# Fitting a helical minibinder to a MoaD/ThiS family protein

Our target is a MoaD/ThiS family protein from Sphingobacterium: MKIQTFGKITEIIDRNIEIPFPLTLSELRKILEENFLTLSTISYTIAIDGELANDVETLIEQPKTIALLPPFSGG

Our starting binder has 80 residues: SLAKKGGEISEEELEKIAKKAQRKLKKYLKKEGLSKKFIKIAQKRFKNILQEEVKVEESKLYVDLMVKMFAQEVIALANQ

Structure prediction before any mutation:
């Protein structure tokens, strides 16, 4: 399993962590934000295996890729 | 920079990436029933985002996710 980060999230998630699967999206967010407190201050989006994850109760079993995307910069 | 992730791309490659991304965006917004005029406005704004973000992060995964993420934001605004 690989965690991919983009933009400023790459600076926030600066080490590997172990994530127990299966878990729900809400549990994943909690683990990430407990390990990387600054993450709770931004409106990031999670994608699982190339698909945006929107339902907090979706069960994530054995993901190949978890992507964390920052909000768009203004423009 | 020689960084493999986020390396510089040619203008031709950027245009191909942007064209594909715009087609996907249009498809998502049409599926939600948004008007042609509104979709065109959204595509114009997304063009600027693509030019800025792809210069820094050229990953195909990132671009595909950007399209989905922007479409969701536009749809959410339309439903306000």

Every structure and binding outcome here comes from a prediction model, and none has been measured.

Let's start with the site. The target's strands present Q4, T45, A47, A67 and L69. Its loops add F6, a stretch from G50 to N54, and a tail carrying P70, F72 and S73. The binder lays helix 3 across this surface, with support from helix 2.

A script picks the substitutions, always in the binder. Each mutant is built from the best design so far, which I'll call the incumbent, and compared with it.

## Helix 3 along the strands and loops

We begin with Q72R. The binder's Q72 rests against target L52 and hydrogen bonds to target N54. What happens to predicted binding is that it stays about where it was, so we keep the starting design. Arginine makes the same contacts, which suggests that either long polar side chain can do this job.

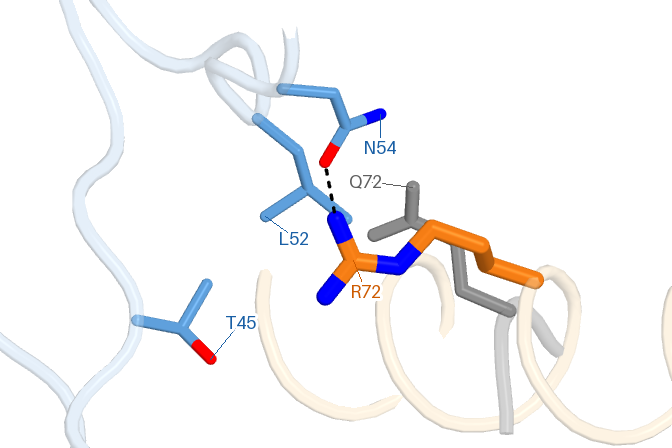
Q72R beside target T45, L52 and N54, with the old side chain in gray, the new one in orange and the target's residues in blue. These views use one predicted model apiece and draw its polar contacts as dashes; the text goes by what most predictions agree on, which may be fewer bonds.

Consider S59Y, L65Y, F70Y and E73Y, all on helix 3. S59 grazes target F6, L65 sits on target A47, G50 and L69, and F70 and E73 both meet target F72. Relative to the incumbent, predicted affinity is lowered.

Y65 actually reaches further, adding target F6, A67 and a hydrogen bond to Q4, and Y70 stays on target F72. But Y59 and Y73 find no stable partner, and binder M69 leaves target T45. The added bulk may disturb how the helix sits.

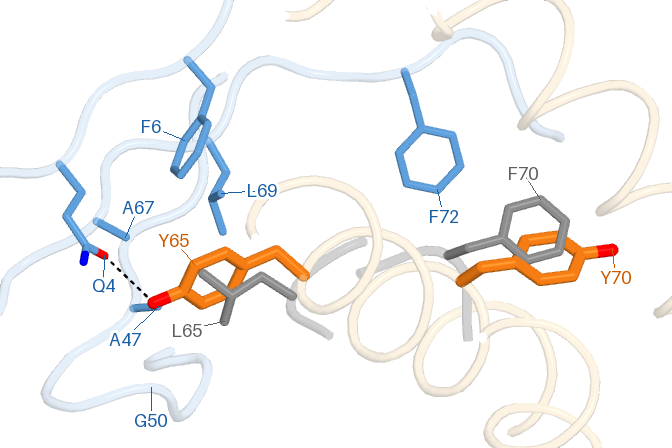
L65Y and F70Y with target Q4, F6, A47, G50, A67, L69 and F72.

Now K68H, alone. This helix 3 lysine forms a salt bridge with target E51, hydrogen bonds to the backbone of target G50 and leans on target L52. The short version: likely worse binding.

The model cannot place this mutant with confidence, so we have no new contacts to read. Histidine is shorter and mostly neutral, and my inference is that this loop suits lysine's reach and positive charge.

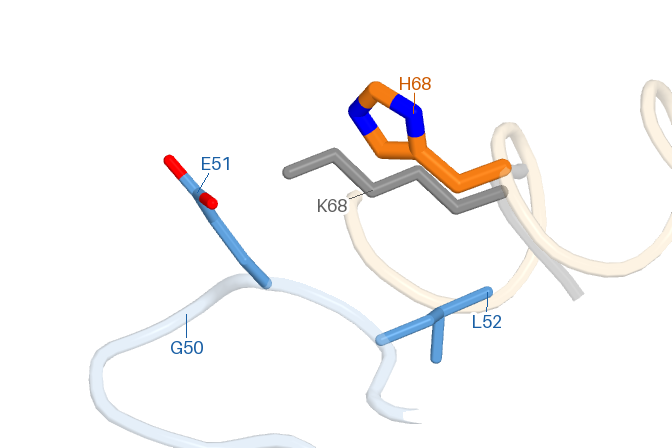
K68H beside target G50, E51 and L52.

Next come L61E, Y62F, K68Y and E73A. L61 touches target Q4 and F6, Y62 touches target F6 and L69, K68 holds the target's E51 loop, and E73 meets target F72. With the incumbent as the baseline, the set sharply lowers predicted affinity.

No dependable pose emerges. Losing the lysine is a suspect, given K68H, and so is putting a carboxylate beside target F6, but we cannot separate them.

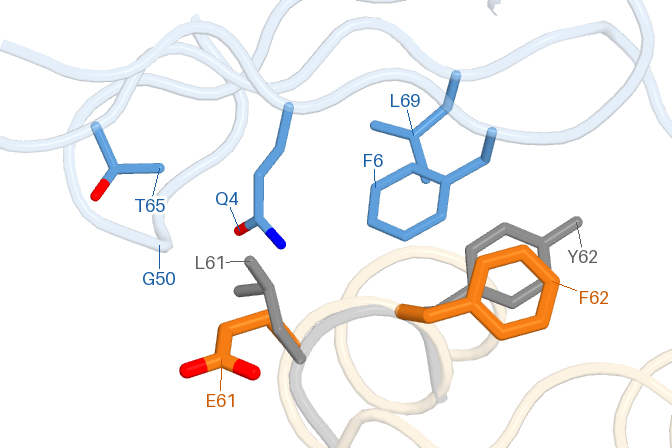
Y62F and L61E, laid onto the earlier design's pose, with target Q4, F6, G50, T65 and L69.

## Around the target's F6 and F72

Take E53K, E57K, M66K and E73Y. E53, on helix 2, hydrogen bonds to target S73. On helix 3, E57 brushes target F6 and G7, while M66 and E73 lie against target F72. Per the model, binding moves downward.

The binder's placement is now uncertain. One plausible cost is that M66K trades a nonpolar neighbour of target F72 for a charge that would rather stay in water.

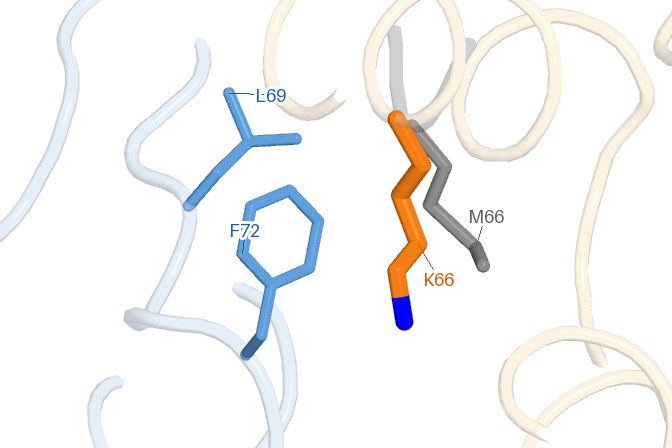
M66K with target L69 and F72.

Now we try S59Q, early in helix 3, where serine only just reaches target F6. What happens to predicted binding is that it goes up, and this mutant becomes the incumbent.

Q59 settles against target F6, and the pose shifts. Binder E53 gains target F6 and F72, plus a hydrogen bond to the backbone of target G7. Meanwhile Y62 releases target L69, and L65 releases target A47 and G50. Glutamine's extra length probably helps, though size alone seems insufficient, since tyrosine here found no lasting contact in the earlier combination.

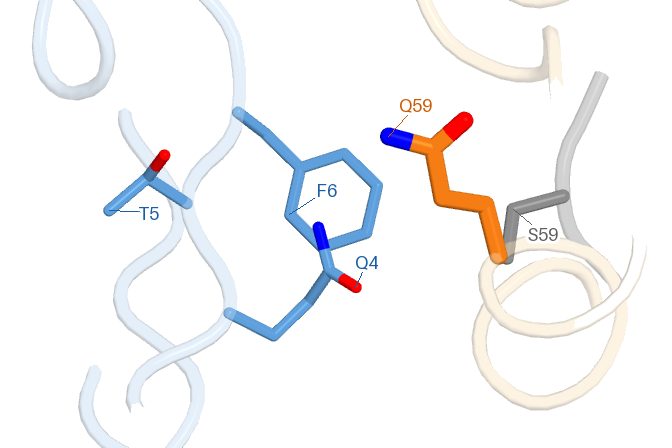
S59Q with target Q4, T5 and F6.

From there, consider I49R, Q59R, Y62R and E73D. I49, on helix 2, touches target F72, Q59 touches target F6, and Y62 covers target Q4, F6 and A67. E73 now hydrogen bonds to the target's tail. Relative to the incumbent, computed affinity is greatly lowered.

The model offers no trustworthy arrangement. Crowding arginines around the target's aromatic rings may bury too much charge, and aspartate may fall short of the tail.

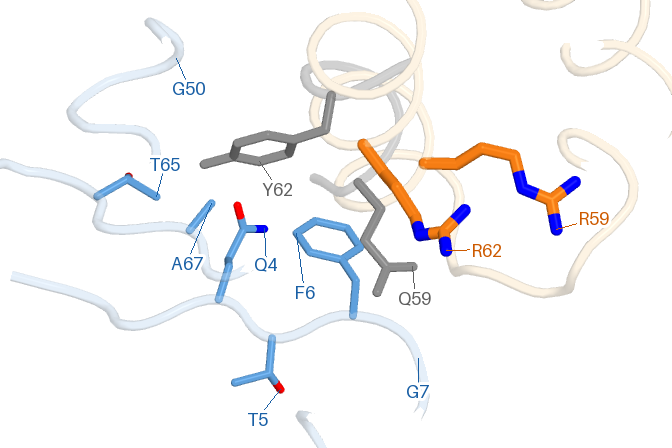
Y62R and Q59R with target Q4, T5, F6, G7, G50, T65 and A67.

What about E73H alone? The glutamate lies against target P71 and S73, hydrogen bonding to the backbone of target F72 and S73 and to the serine's side chain. In short, binding is likely worse.

H73 has no consistent partner. Elsewhere, binder E53 trades target F72 for P70, and F70 loses target S73, while Q59 bonds to the backbone of target T5 and Y62 regains target L69. Those gains apparently don't repay the lost hydrogen bonds to the tail.

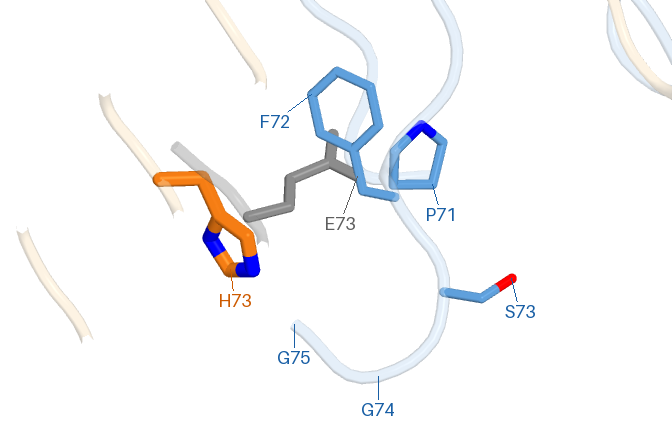
E73H with target P71, F72, S73, G74 and G75.

Our next mutant combines E53L, M66W, M69H and E73H. E53 touches target F6 and F72 and bonds to the backbone of target G7. M66 touches only target F72, M69 covers target T45, L69 and F72, and E73 holds the tail. With the incumbent as the baseline, this set greatly raises predicted affinity, and we carry all four forward alongside S59Q.

Look at the tryptophan: it spans target F6, L69, P70 and F72. H69 keeps methionine's partners and adds a hydrogen bond to the backbone of target P70. L53 rests on target F6, and H73 on target F72. Binder Y62 now bonds to target Q4, and L65 recovers target A47 and G50.

A broad ring filling the space between the target's phenylalanines, with a polar anchor nearby, is an attractive explanation, but no single substitution can claim the credit. Notice that E73H was unfavorable alone. It may suit its new neighbours, or simply be carried by them.

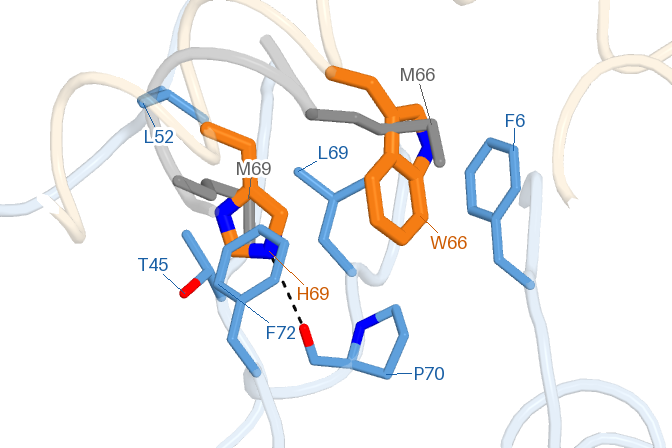
M69H and M66W with target F6, T45, L52, L69, P70 and F72.

## The middle of helix 3 and its flanks

We turn to R45Q, L65A, F70M and L77P. R45, on helix 2, bonds to the backbone of target S73. L65 nestles among target A47, G50, L52 and L69, F70 meets target F72, and L77 has no regular contact with the target. Per the model, binding moves steeply downward.

There is no reliable pose to inspect. Alanine could leave a hollow in the nonpolar interface, and proline could disrupt the end of helix 3.

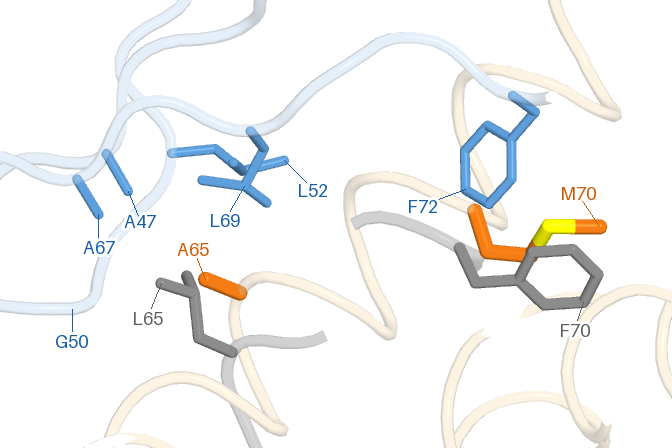
L65A and F70M with target A47, G50, L52, A67, L69 and F72.

On the flanks, we have E58Q, Q59E, Q72A and H73R. E58 skims target Q4, Q59 rests on target F6, Q72 engages target L52 and N54, and H73 meets target F72. What happens to predicted binding is that it falls a long way.

Neither Q58 nor E59 keeps hold of the target, and A72 loses the hydrogen bond and scarcely reaches target L52. R73 keeps target F72 and adds a bond to the backbone of target G75, but the losses seem to outweigh that.

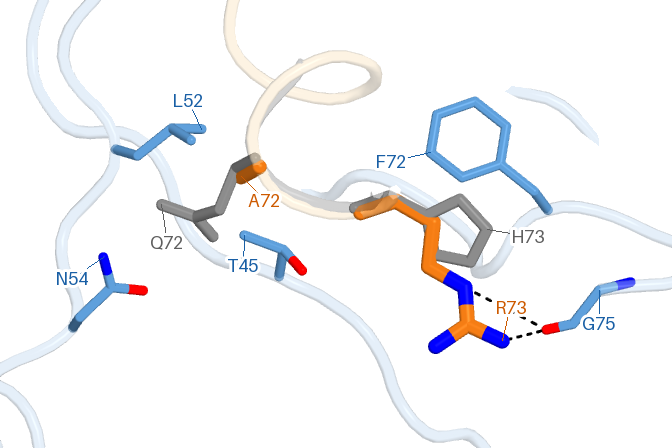
H73R and Q72A with target T45, L52, N54, F72 and G75.

Consider R45K, Y62W, L65F and F70E. R45 bonds to the target's tail, and Y62 lies on target Q4 and F6, hydrogen bonding to the former. L65 occupies the patch around target A47, and F70 touches target F72. Relative to the incumbent, expected affinity is much lower.

The model is unsure where this binder sits. Larger rings at 62 and 65 may overfill the interface, while glutamate puts a charge against a phenylalanine.

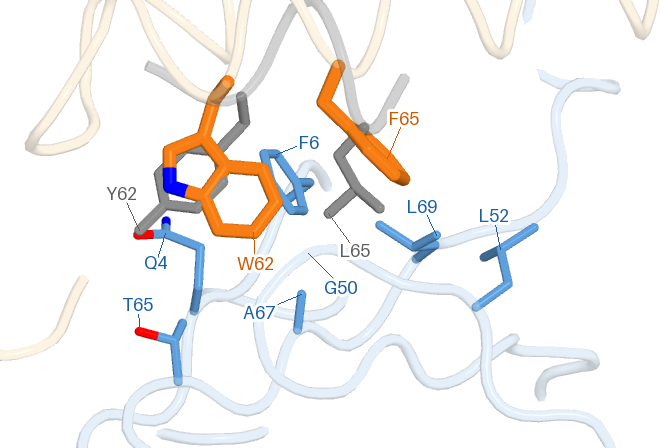
Y62W and L65F with target Q4, F6, G50, L52, T65, A67 and L69.

Now L65K by itself, replacing the leucine on target A47, G50, L52 and L69. The short version: likely far worse binding.

Lysine lies along target G50 and E51, forming a salt bridge with E51 and a hydrogen bond to the backbone of target D49. The pose shifts: binder Y62 loses target Q4 and F6, V56 moves onto them, and E58 bonds to target Q4. I read this as new polar contacts failing to replace a well-fitted hydrophobic side chain.

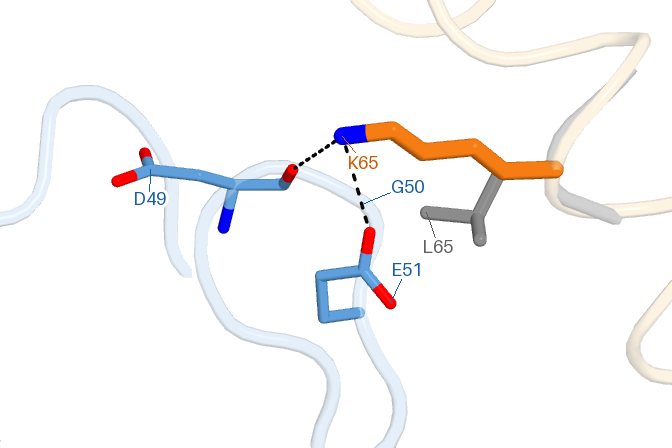
L65K, with the old binder laid onto the new pose, beside target D49, G50 and E51.

## Helix 3 opposite the target's tail

Here are K68M, F70M, H73V and L77F. K68 engages target G50, E51 and L52, F70 and H73 both touch target F72, and L77 has no settled target partner. With the incumbent as the baseline, they lower modelled affinity by a wide margin.

The pose is too uncertain to interpret. Methionine has length but no charge, so it cannot form lysine's salt bridge. Removing rings beside target F72 may add to the cost.

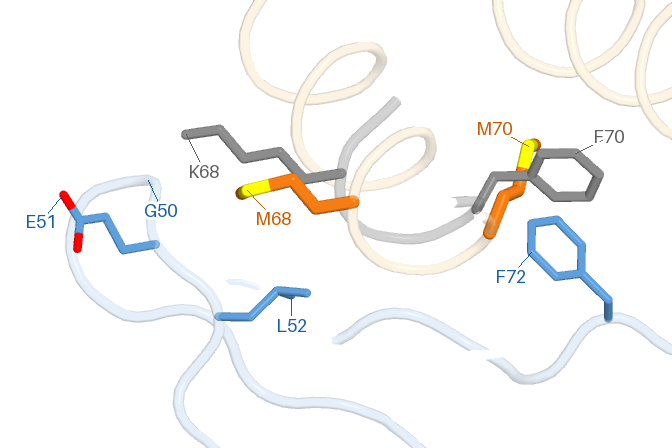
K68M and F70M with target G50, E51, L52 and F72.

Take I17V, N48K, W66M and H69M. I17, on helix 1, and N48, on helix 2, make no sustained target contact. W66 spans target F6 to F72, and H69 covers target T45, L69 and F72 while bonding to target P70. Per the model, binding moves far downward.

M66 reaches only target F72, and M69 makes no bond to target P70. Binder L53 and Q59 both lose target F6, and Y62 loses its bond to target Q4. This supports a role for the W66 and H69 pair, although the other substitutions could matter too.

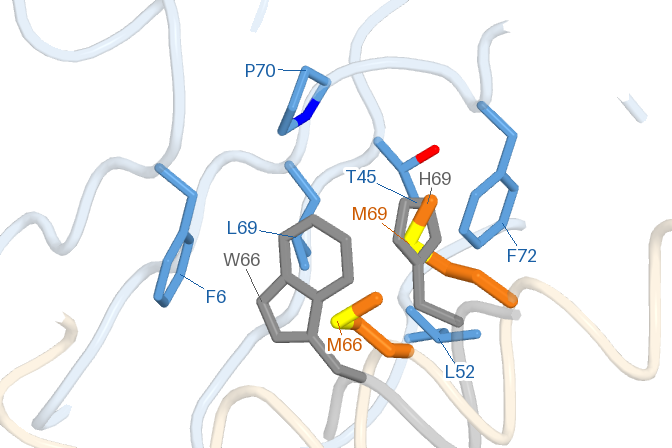
H69M and W66M with target F6, T45, L52, L69, P70 and F72.

Now F70P, at a phenylalanine that lies against target F72. What happens to predicted binding is that it drops sharply. The model finds no convincing placement. Proline removes the aromatic ring and a backbone hydrogen bond donor, so it probably distorts helix 3 right at the interface.

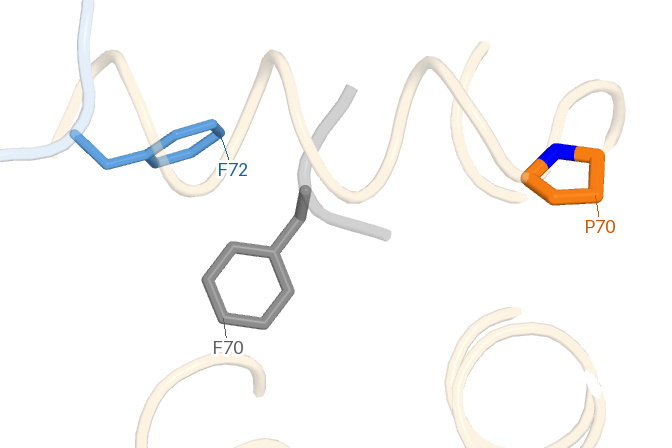
F70P, laid onto the earlier design's pose, with target F72.

## The whole interface

The best design carries E53L, S59Q, M66W, M69H and E73H, and is predicted to bind far better than the start, with a confidently modelled interface.

Here is its sequence: SLAKKGGEISEEELEKIAKKAQRKLKKYLKKEGLSKKFIKIAQKRFKNILQELVKVEEQKLYVDLWVKHFAQHVIALANQ

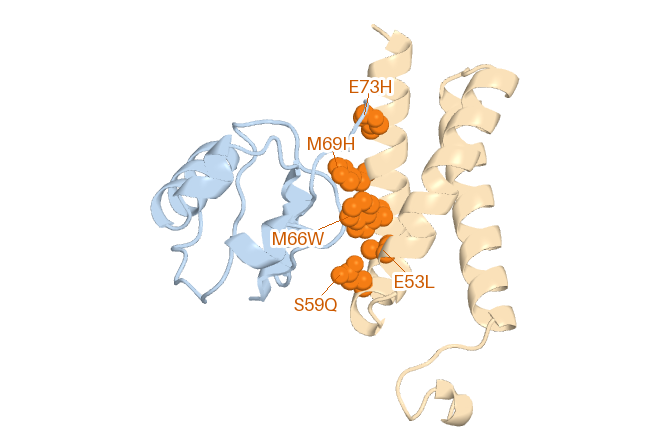
The final complex, with the target in pale blue, the binder in pale orange and the side chains that differ from the start as orange spheres.

So what does this target want? The predictions favor a nonpolar centre: leucine at binder position 65 over target A47 and L69, and tryptophan at 66 between target F6 and F72. Around it, binder L53, Q59 and Y62 cover target F6, while binder I49, H69, F70 and H73 surround target F72.

They also favor polar side chains that reach specific partners: lysine at 68 for target G50 and E51, histidine at 69 for the backbone of target P70, tyrosine at 62 for target Q4, arginine at 45 for the backbone of target S73, and glutamine or arginine at 72 for target N54. The choices at 59, 65, 68 and 72 have support from single substitutions, while the others rest mainly on combinations and modelled contacts.

And they favor avoiding a charge at 65, the loss of lysine at 68 and proline in helix 3, along with, more tentatively, new charges pressed against the target's F6 and F72.